Side-chain swaps in a minibinder against BolA-like protein 3

The target was BolA-like protein 3 from Neoptera: MSFRKIQQFLSKLNKIEIIPRLYSATTEFTTIPAEVKMQSILKQKFPLAHSIQVVDVSGGCGAMYEISVTAPEFKGLSIVKQHMLINEVLKQEIKEMHGLRIHTEIPK

The starting design was this 72-residue minibinder: MLKKKIKKIIKEMKKLAKKISKKLPSKKEKREVDERFKNIEYTLNQADDDEDGIELAEIYFEMFKRKYKKVQ

The two are predicted to dock like this:
């Protein structure tokens, strides 16, 4: 696929909200650390979150993660439901994990 | 009862954690298995009587088995 055909394709999409997402996915997909990808997924699910932290605690091996989310979307939910929401949104990523620690908090 | 099923999964995981611990060579590794199980148990003991608690218990049990696959 030539460079010119890519530019023509992108220009036809440039007036729709899809273009920023497509451009970002194309540019960042080849270089995005797994932590940043998961943080982005969580931000889409919890748009009002005060903080989202995803840390690889396996020395960069991608096997073990610690995830912390502070979000008002957790109000009225049990701890188990809060953790379940995170597990659901990251279901594909969790399939390959050997360890996961989740911390959830409701903002004051 | 959904809470009985969650408690059953916790009991099975505790049994597995004991088997893994016996096969591990160091006190540090034995302690890490115990701590990992206890953190999971603490979270699951806060579950309501619903399907989310069971599903979360199953997810964590599968992850626990995956971590110690080579020891089992």
């Amino acid at each position: 696929m030539s460079f010119r055909k890519i530019q023509q394709f992108l220009s036809k999409l440039n007036k729709i909200e899809i273009i920023p997402r497509l451009y970002s996915a194309t540019t960042e997909f080849t270089t995005i650390p797994a932590e940043v990808k998961m943080q982005s997924i969580l931000k889409q699910k919890f748009p009002l979150a005060h903080s989202i932290q995803v840390v690889d605690v396996s020395g960069g091996c991608g096997a073990m993660y610690e995830i912390s989310v502070t979000a008002p979307e957790f109000k009225g939910l049990s701890i188990v439901k809060q953790h379940m929401l995170i597990n659901e949104v990251l279901k594909q990523e969790i399939k390959e994990m050997h360890g996961l620690r989740i911390h959830t908090e409701i903002p004051k | 009862m959904l809470k009985k099923k969650i408690k059953k999964i916790i009991k099975e995981m505790k049994k597995l954690a004991k088997k893994i611990s016996k096969k591990l060579p160091s006190k540090k590794e034995k302690r890490e298995v115990d701590e990992r199980f206890k953190n999971i148990e603490y979270t699951l003991n806060q579950a309501d009587d619903d399907e989310d608690g069971i599903e979360l218990a199953e997810i964590y049990f599968e992850m626990f088995k995956r971590k110690y696959k080579k020891v089992q």

All structures and binding effects here are computed predictions that only experiments could confirm.

Step 1 tried R66M, which was predicted to destabilize the complex severely relative to the starting design. From binder helix 3, R66 had hydrogen-bonded to the backbone of target I94 and M97 and leaned against H98. Methionine cannot donate those bonds, a likely reason why the variant could not be placed reliably on the target.

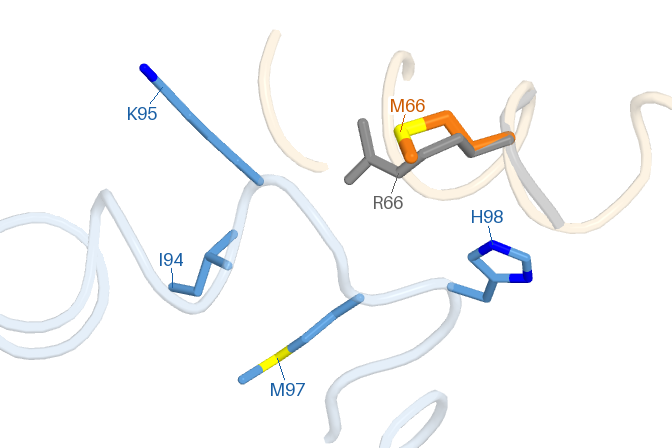
R66M overlaid on the earlier pose, with the old side chain gray, the new one orange, and target I94, K95, M97 and H98 blue. These views use one predicted model apiece and draw its polar contacts as dashes; the discussion ignores those that don't recur across predictions.

Step 2, K67H, was expected to enhance affinity greatly and became the current lead. The lysine on helix 3 had touched only target H98, whereas histidine reached M64 too, perhaps because a compact ring settles against both better than a flexible chain does. Elsewhere, binder R36 gained a hydrogen bond to the target H98 backbone and contacts with G99 and R101, while binder M63 lost touch with H98.

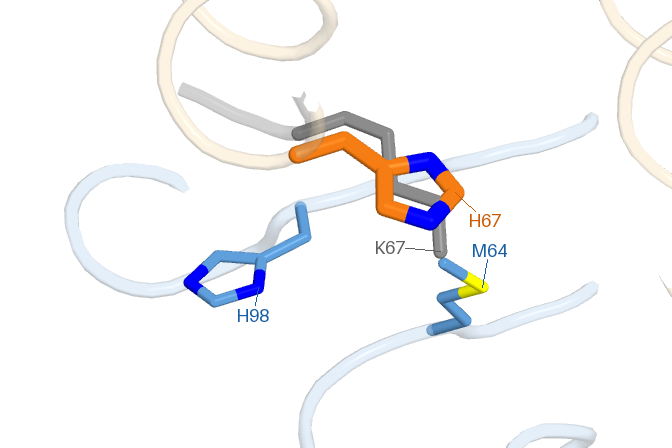
K67H beside target M64 and H98.

Step 3 combined T43V, L56M and Y60P, and predicted binding was sharply reduced. Binder T43, on helix 2, had rested against target H83. On helix 3, L56 had covered target V80, H83 and M84, while Y60 only grazed the surface. No dependable bound structure emerged. Proline disrupts helical backbone hydrogen bonding, making Y60P a natural suspect, but the swaps were not separated.

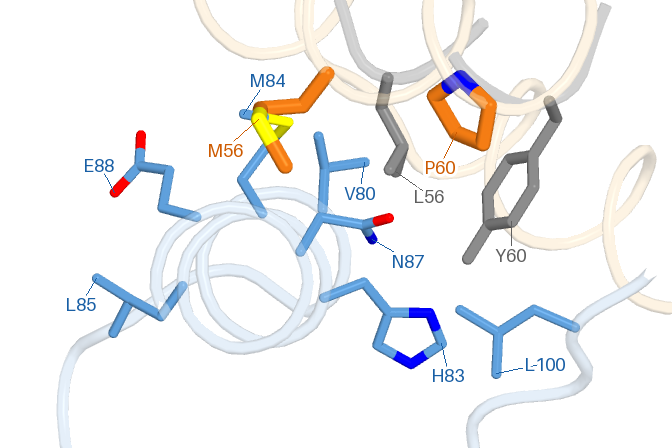
L56M and Y60P overlaid on the earlier pose, near target V80, H83, M84, N87 and L100.

In step 4, Y60H and M63I together were predicted to stabilize the complex, and both entered the current lead. Histidine settled against target L100, which tyrosine had only brushed. Isoleucine kept methionine's contacts with target I94, G99 and L100 and added H98, suggesting that a branched hydrophobic group suited this patch. Binder N39 and D52 also gained contacts with target R101 and M84, respectively, while binder R36 let go of H98 and R101. This step alone could not assign the credit.

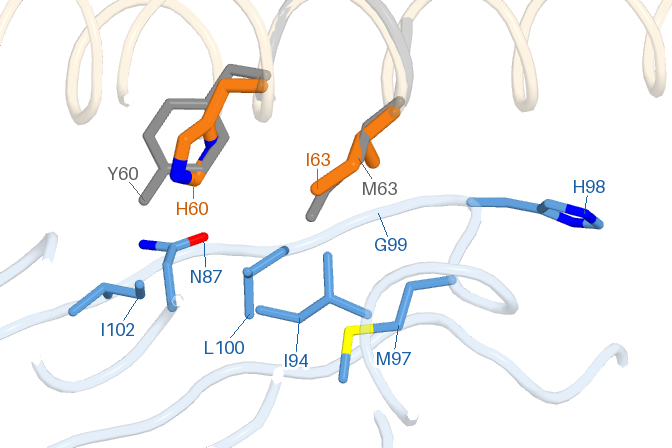
Y60H and M63I with target I94, H98, G99 and L100.

Step 5 paired Q46E with I63E and was expected to reduce affinity drastically. Binder Q46, on helix 2, had lain against target I79, and binder I63 against the patch around target I94 and L100. The variant had no trustworthy binding arrangement. Burying a carboxylate in that largely nonpolar patch was plausibly costly, though Q46E may have contributed.

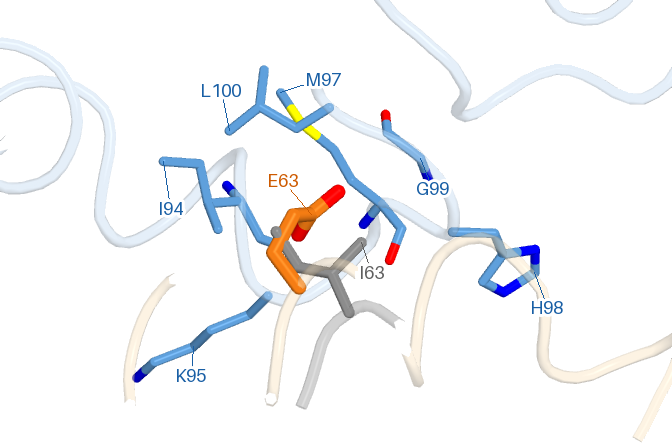
I63E overlaid on the earlier pose, facing target I94, H98, G99 and L100.

Step 6 brought D48N, L56M and I59H, with a large reduction in predicted binding. Binder loop residue D48 had only skimmed target S78, but L56 and I59 on helix 3 had together covered target V80, H83, M84 and N87. The variant's placement was uncertain. Disturbing that hydrophobic pair, particularly with a polar histidine, seemed a likelier cause than the loop swap.

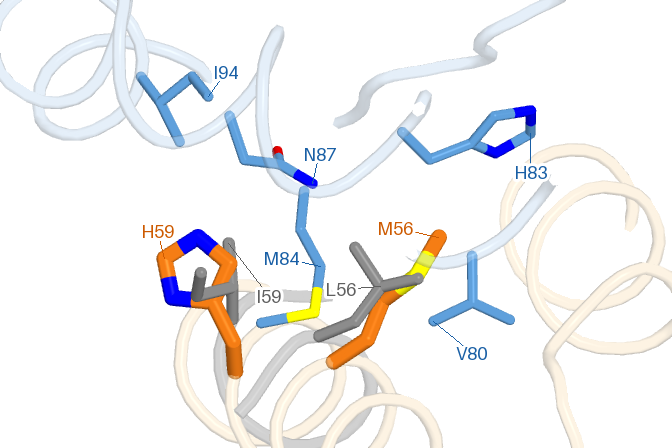
L56M and I59H near target V80, H83, M84 and N87.

Y42Q, in step 7, left predicted binding essentially unchanged and was not kept. The helix 2 tyrosine had made only glancing contact with target I79, and glutamine found no lasting partner. Binder R36 regained contact with target R101, without evident benefit.

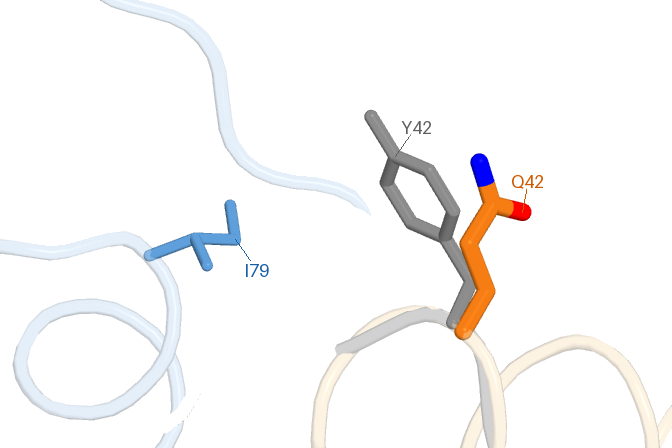
Y42Q next to target I79.

Step 8, L56F with R66Y, was predicted to destabilize the complex heavily. Leucine had fitted against target V80, H83 and M84, and arginine had bonded to the backbone of target I94, K95 and M97. Phenylalanine may have been too bulky, and a rigid tyrosine could hardly reproduce arginine's bonds. Without a credible bound model, either explanation remained possible.

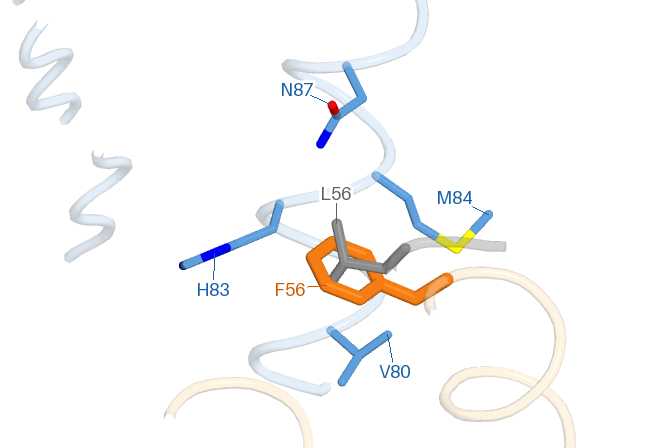
L56F among target V80, H83, M84 and N87.

Step 9 tested Q46F, and expected affinity stayed about level, so Q46 remained. Both side chains lay against target I79. A larger hydrophobic group found no additional partner there, which may explain why it added nothing.

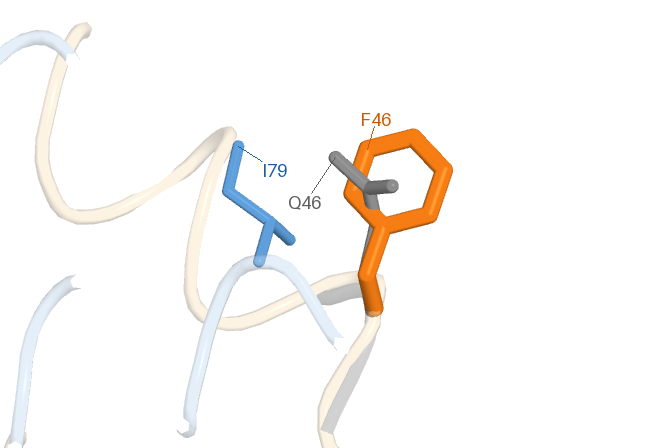
Q46F beside target I79.

Step 10, L56Q, was expected to reduce affinity. Glutamine still touched target M84 and formed a hydrogen bond to N87, but it gave up leucine's contacts with V80 and H83. The new polar bond apparently did not repay the lost packing against this target helix.

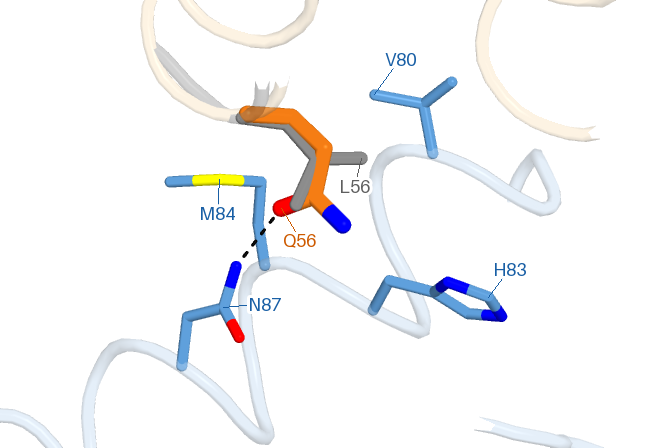
L56Q with target V80, H83, M84 and N87.

With E55Q in step 11, predicted binding hardly moved, and the swap was dropped. Either residue on helix 3 rested against target M84, so this contact did not appear to depend on a negative charge.

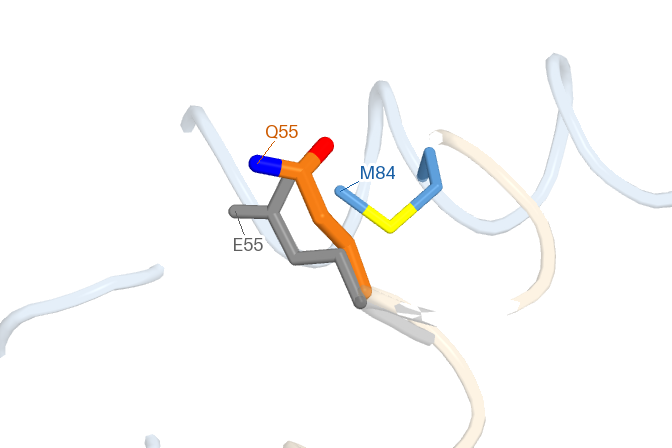
E55Q alongside target M84.

Step 12 joined D52E with I63Q, and predicted binding was greatly reduced. On helix 3, binder residue 52 shifted from target M84 to K81. Q63 retained only target G99, losing I94, H98 and L100. Binder E35 also lost its salt bridge to target R101, and binder R36 moved from target G99 and L100 to M64. A new hydrogen bond between binder H67 and target H98 did not compensate. As in step 5, a polar residue at 63 looked harmful, although again it had not been tested alone.

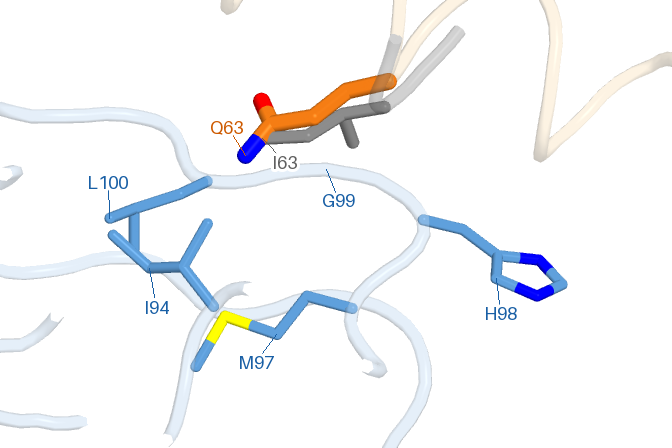
I63Q near target I94, H98, G99 and L100.

Step 13 made three helix 2 swaps, E35K, R36D and T43V, which were predicted to stabilize the complex and formed the new current lead. The salt bridge to target R101 passed from binder position 35 to D36, and binder E32 added another salt bridge and a backbone hydrogen bond to that arginine. K35 lay against it despite their like charges. Valine kept threonine's contacts with target I79, V80 and H83, with a methyl replacing the hydroxyl. Binder H67 gained a bond to the target H98 backbone as binder R66 lost contact with that residue. Better-placed acids, a more hydrophobic residue 43, or both could explain the gain.

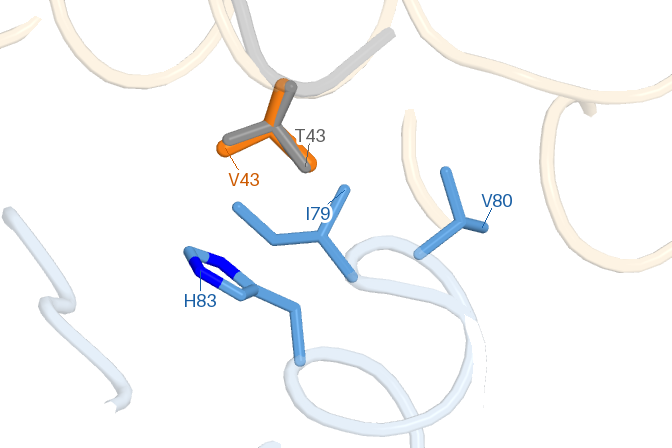
T43V against target I79, V80 and H83.

Step 14, E55I, made no appreciable difference to expected affinity and was set aside. Isoleucine kept the contact with target M84 and removed a negative charge near target E88, but binder I59 lost its own contact with M84. These effects may have cancelled.

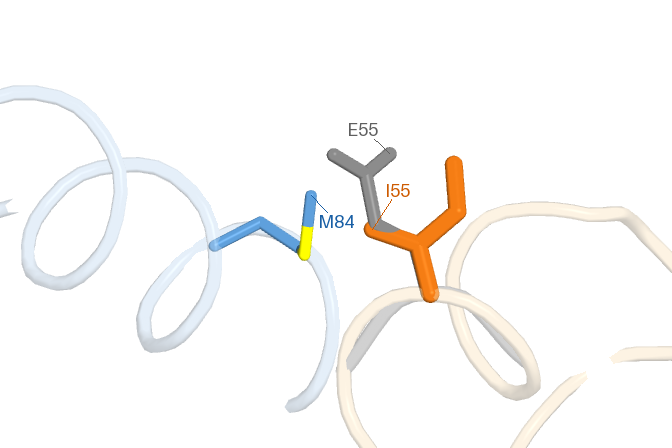
E55I next to target M84.

In step 15, V43W and R66L were predicted to destabilize the complex markedly. Tryptophan hydrogen-bonded to the target I102 backbone but lost V80, and binder Q46 came away from target I79. Leucine touched target H98 but made none of arginine's backbone bonds. That loss echoed step 1, and crowding at binder position 43 may have added to it.

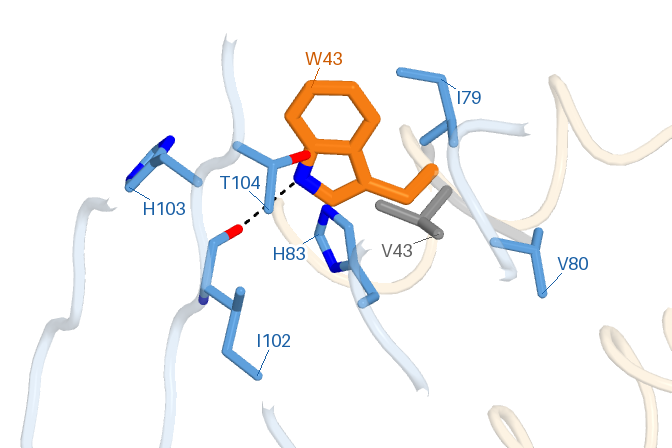
V43W with target I79, V80, H83 and I102.

Predicted binding was effectively unchanged by E29L in step 16, so E29 stayed. The helix 2 glutamate had lacked a steady partner, whereas leucine reached target S58, and binder K28 and E32 engaged target V57. Binder D36 gained a bond to the target L100 backbone, but both E32 and D36 lost part of their hold on target R101, possibly offsetting the additions.

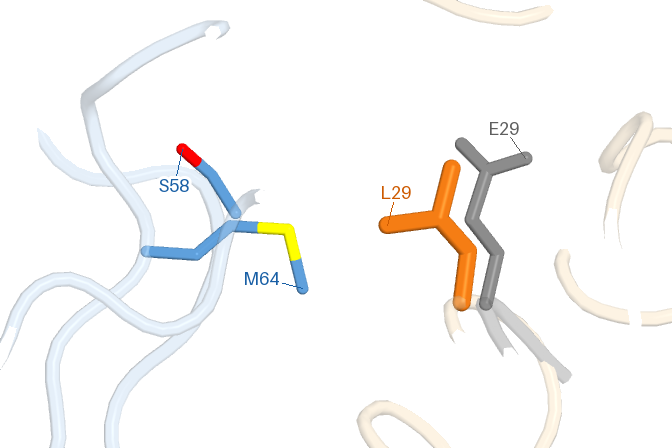
E29L with target S58 and M64.

Step 17 combined E32M and R66Q, leaving expected affinity much the same, and neither was retained. Methionine traded glutamate's bonds to target R101 for contact with V57, and binder H60 gained a hydrogen bond to target N87. Glutamine still bonded to the backbone of target I94 and M97 and lay against K95. This suggested that well-placed hydrogen bond donors mattered more than positive charge at binder position 66.

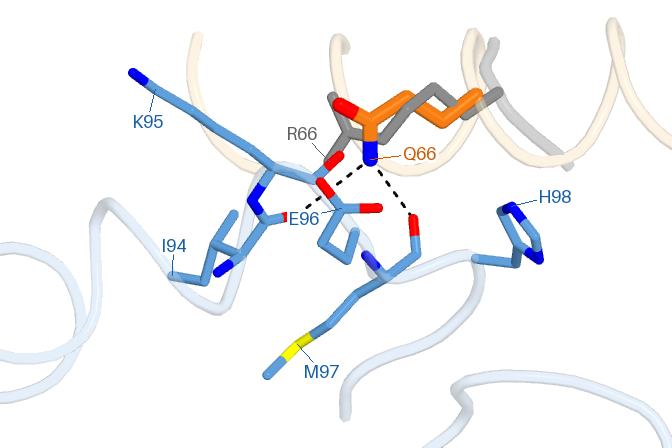
R66Q near target I94, K95 and M97.

Step 18, V43I with G53D, was expected to reduce affinity substantially. Isoleucine lost valine's contact with target V80, which aspartate on helix 3 now pressed against where glycine had scarcely reached. Binder D53 and D50 formed salt bridges with target K81, yet binder K35 left target R101 and E32 lost its backbone bond there. Added bulk near target V80, from either swap, may have nudged helix 2 out of position.

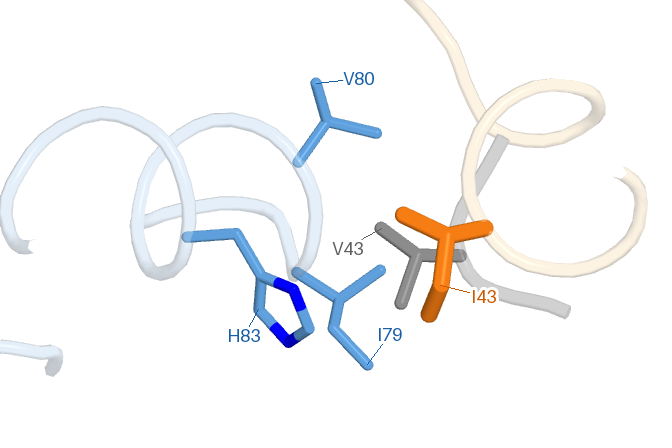
V43I beside target I79, V80 and H83.

Step 19, the reversal H60Y, left predicted binding about the same, and H60 was kept. Both rings rested on target L100. This pointed to M63I as the likelier source of the step 4 gain, although the surrounding design had since changed.

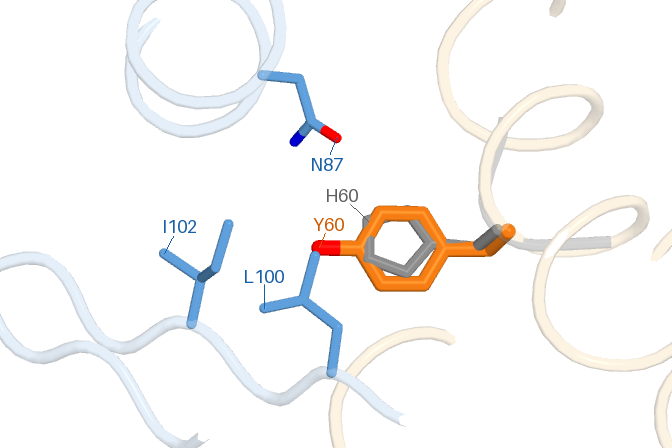
H60Y with target N87, L100 and I102.

The best design overall came from step 13 and carried E35K, R36D, T43V, Y60H, M63I and K67H. Its interface was modelled with confidence, and its predicted binding was greatly improved over the start.

Its sequence was: MLKKKIKKIIKEMKKLAKKISKKLPSKKEKREVDKDFKNIEYVLNQADDDEDGIELAEIHFEIFKRHYKKVQ

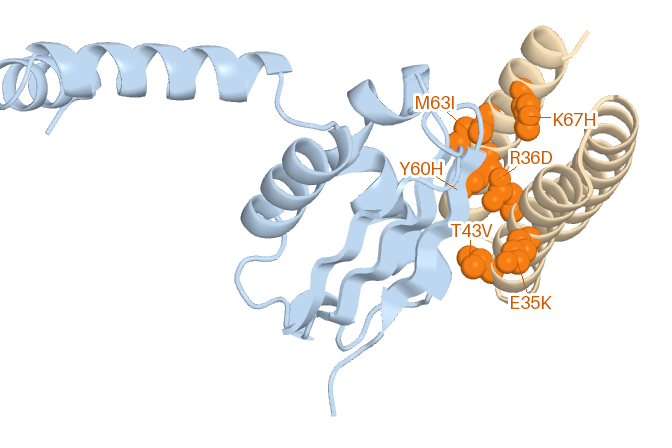
The whole final complex, with the target pale blue, the binder pale orange, and side chains that differ from the start as orange spheres.

Against this target, the predictions favored moderately sized hydrophobic side chains at the center of the interface: binder V43, L56 and I59 along the target helix from I79 to N87, and binder I63 against target I94 and H98 through L100. They also favored a flexible hydrogen bond donor at binder position 66, arginine or apparently glutamine, to meet the backbone of target I94 and M97. Histidine at binder position 67, touching target M64 and H98, was the clearest individual gain. Acids at binder positions 32 and 36 paired with target R101, though the one at 32 appeared replaceable.

Binder positions 29, 42, 46, 55 and 60 tolerated the swaps tried there singly. The predictions disfavored a nonpolar residue at 66 and a polar one at 56. On the less direct evidence of combined swaps, they also argued against polar residues at 59 or 63, extra bulk at 43, 53 or 56, and proline within helix 3.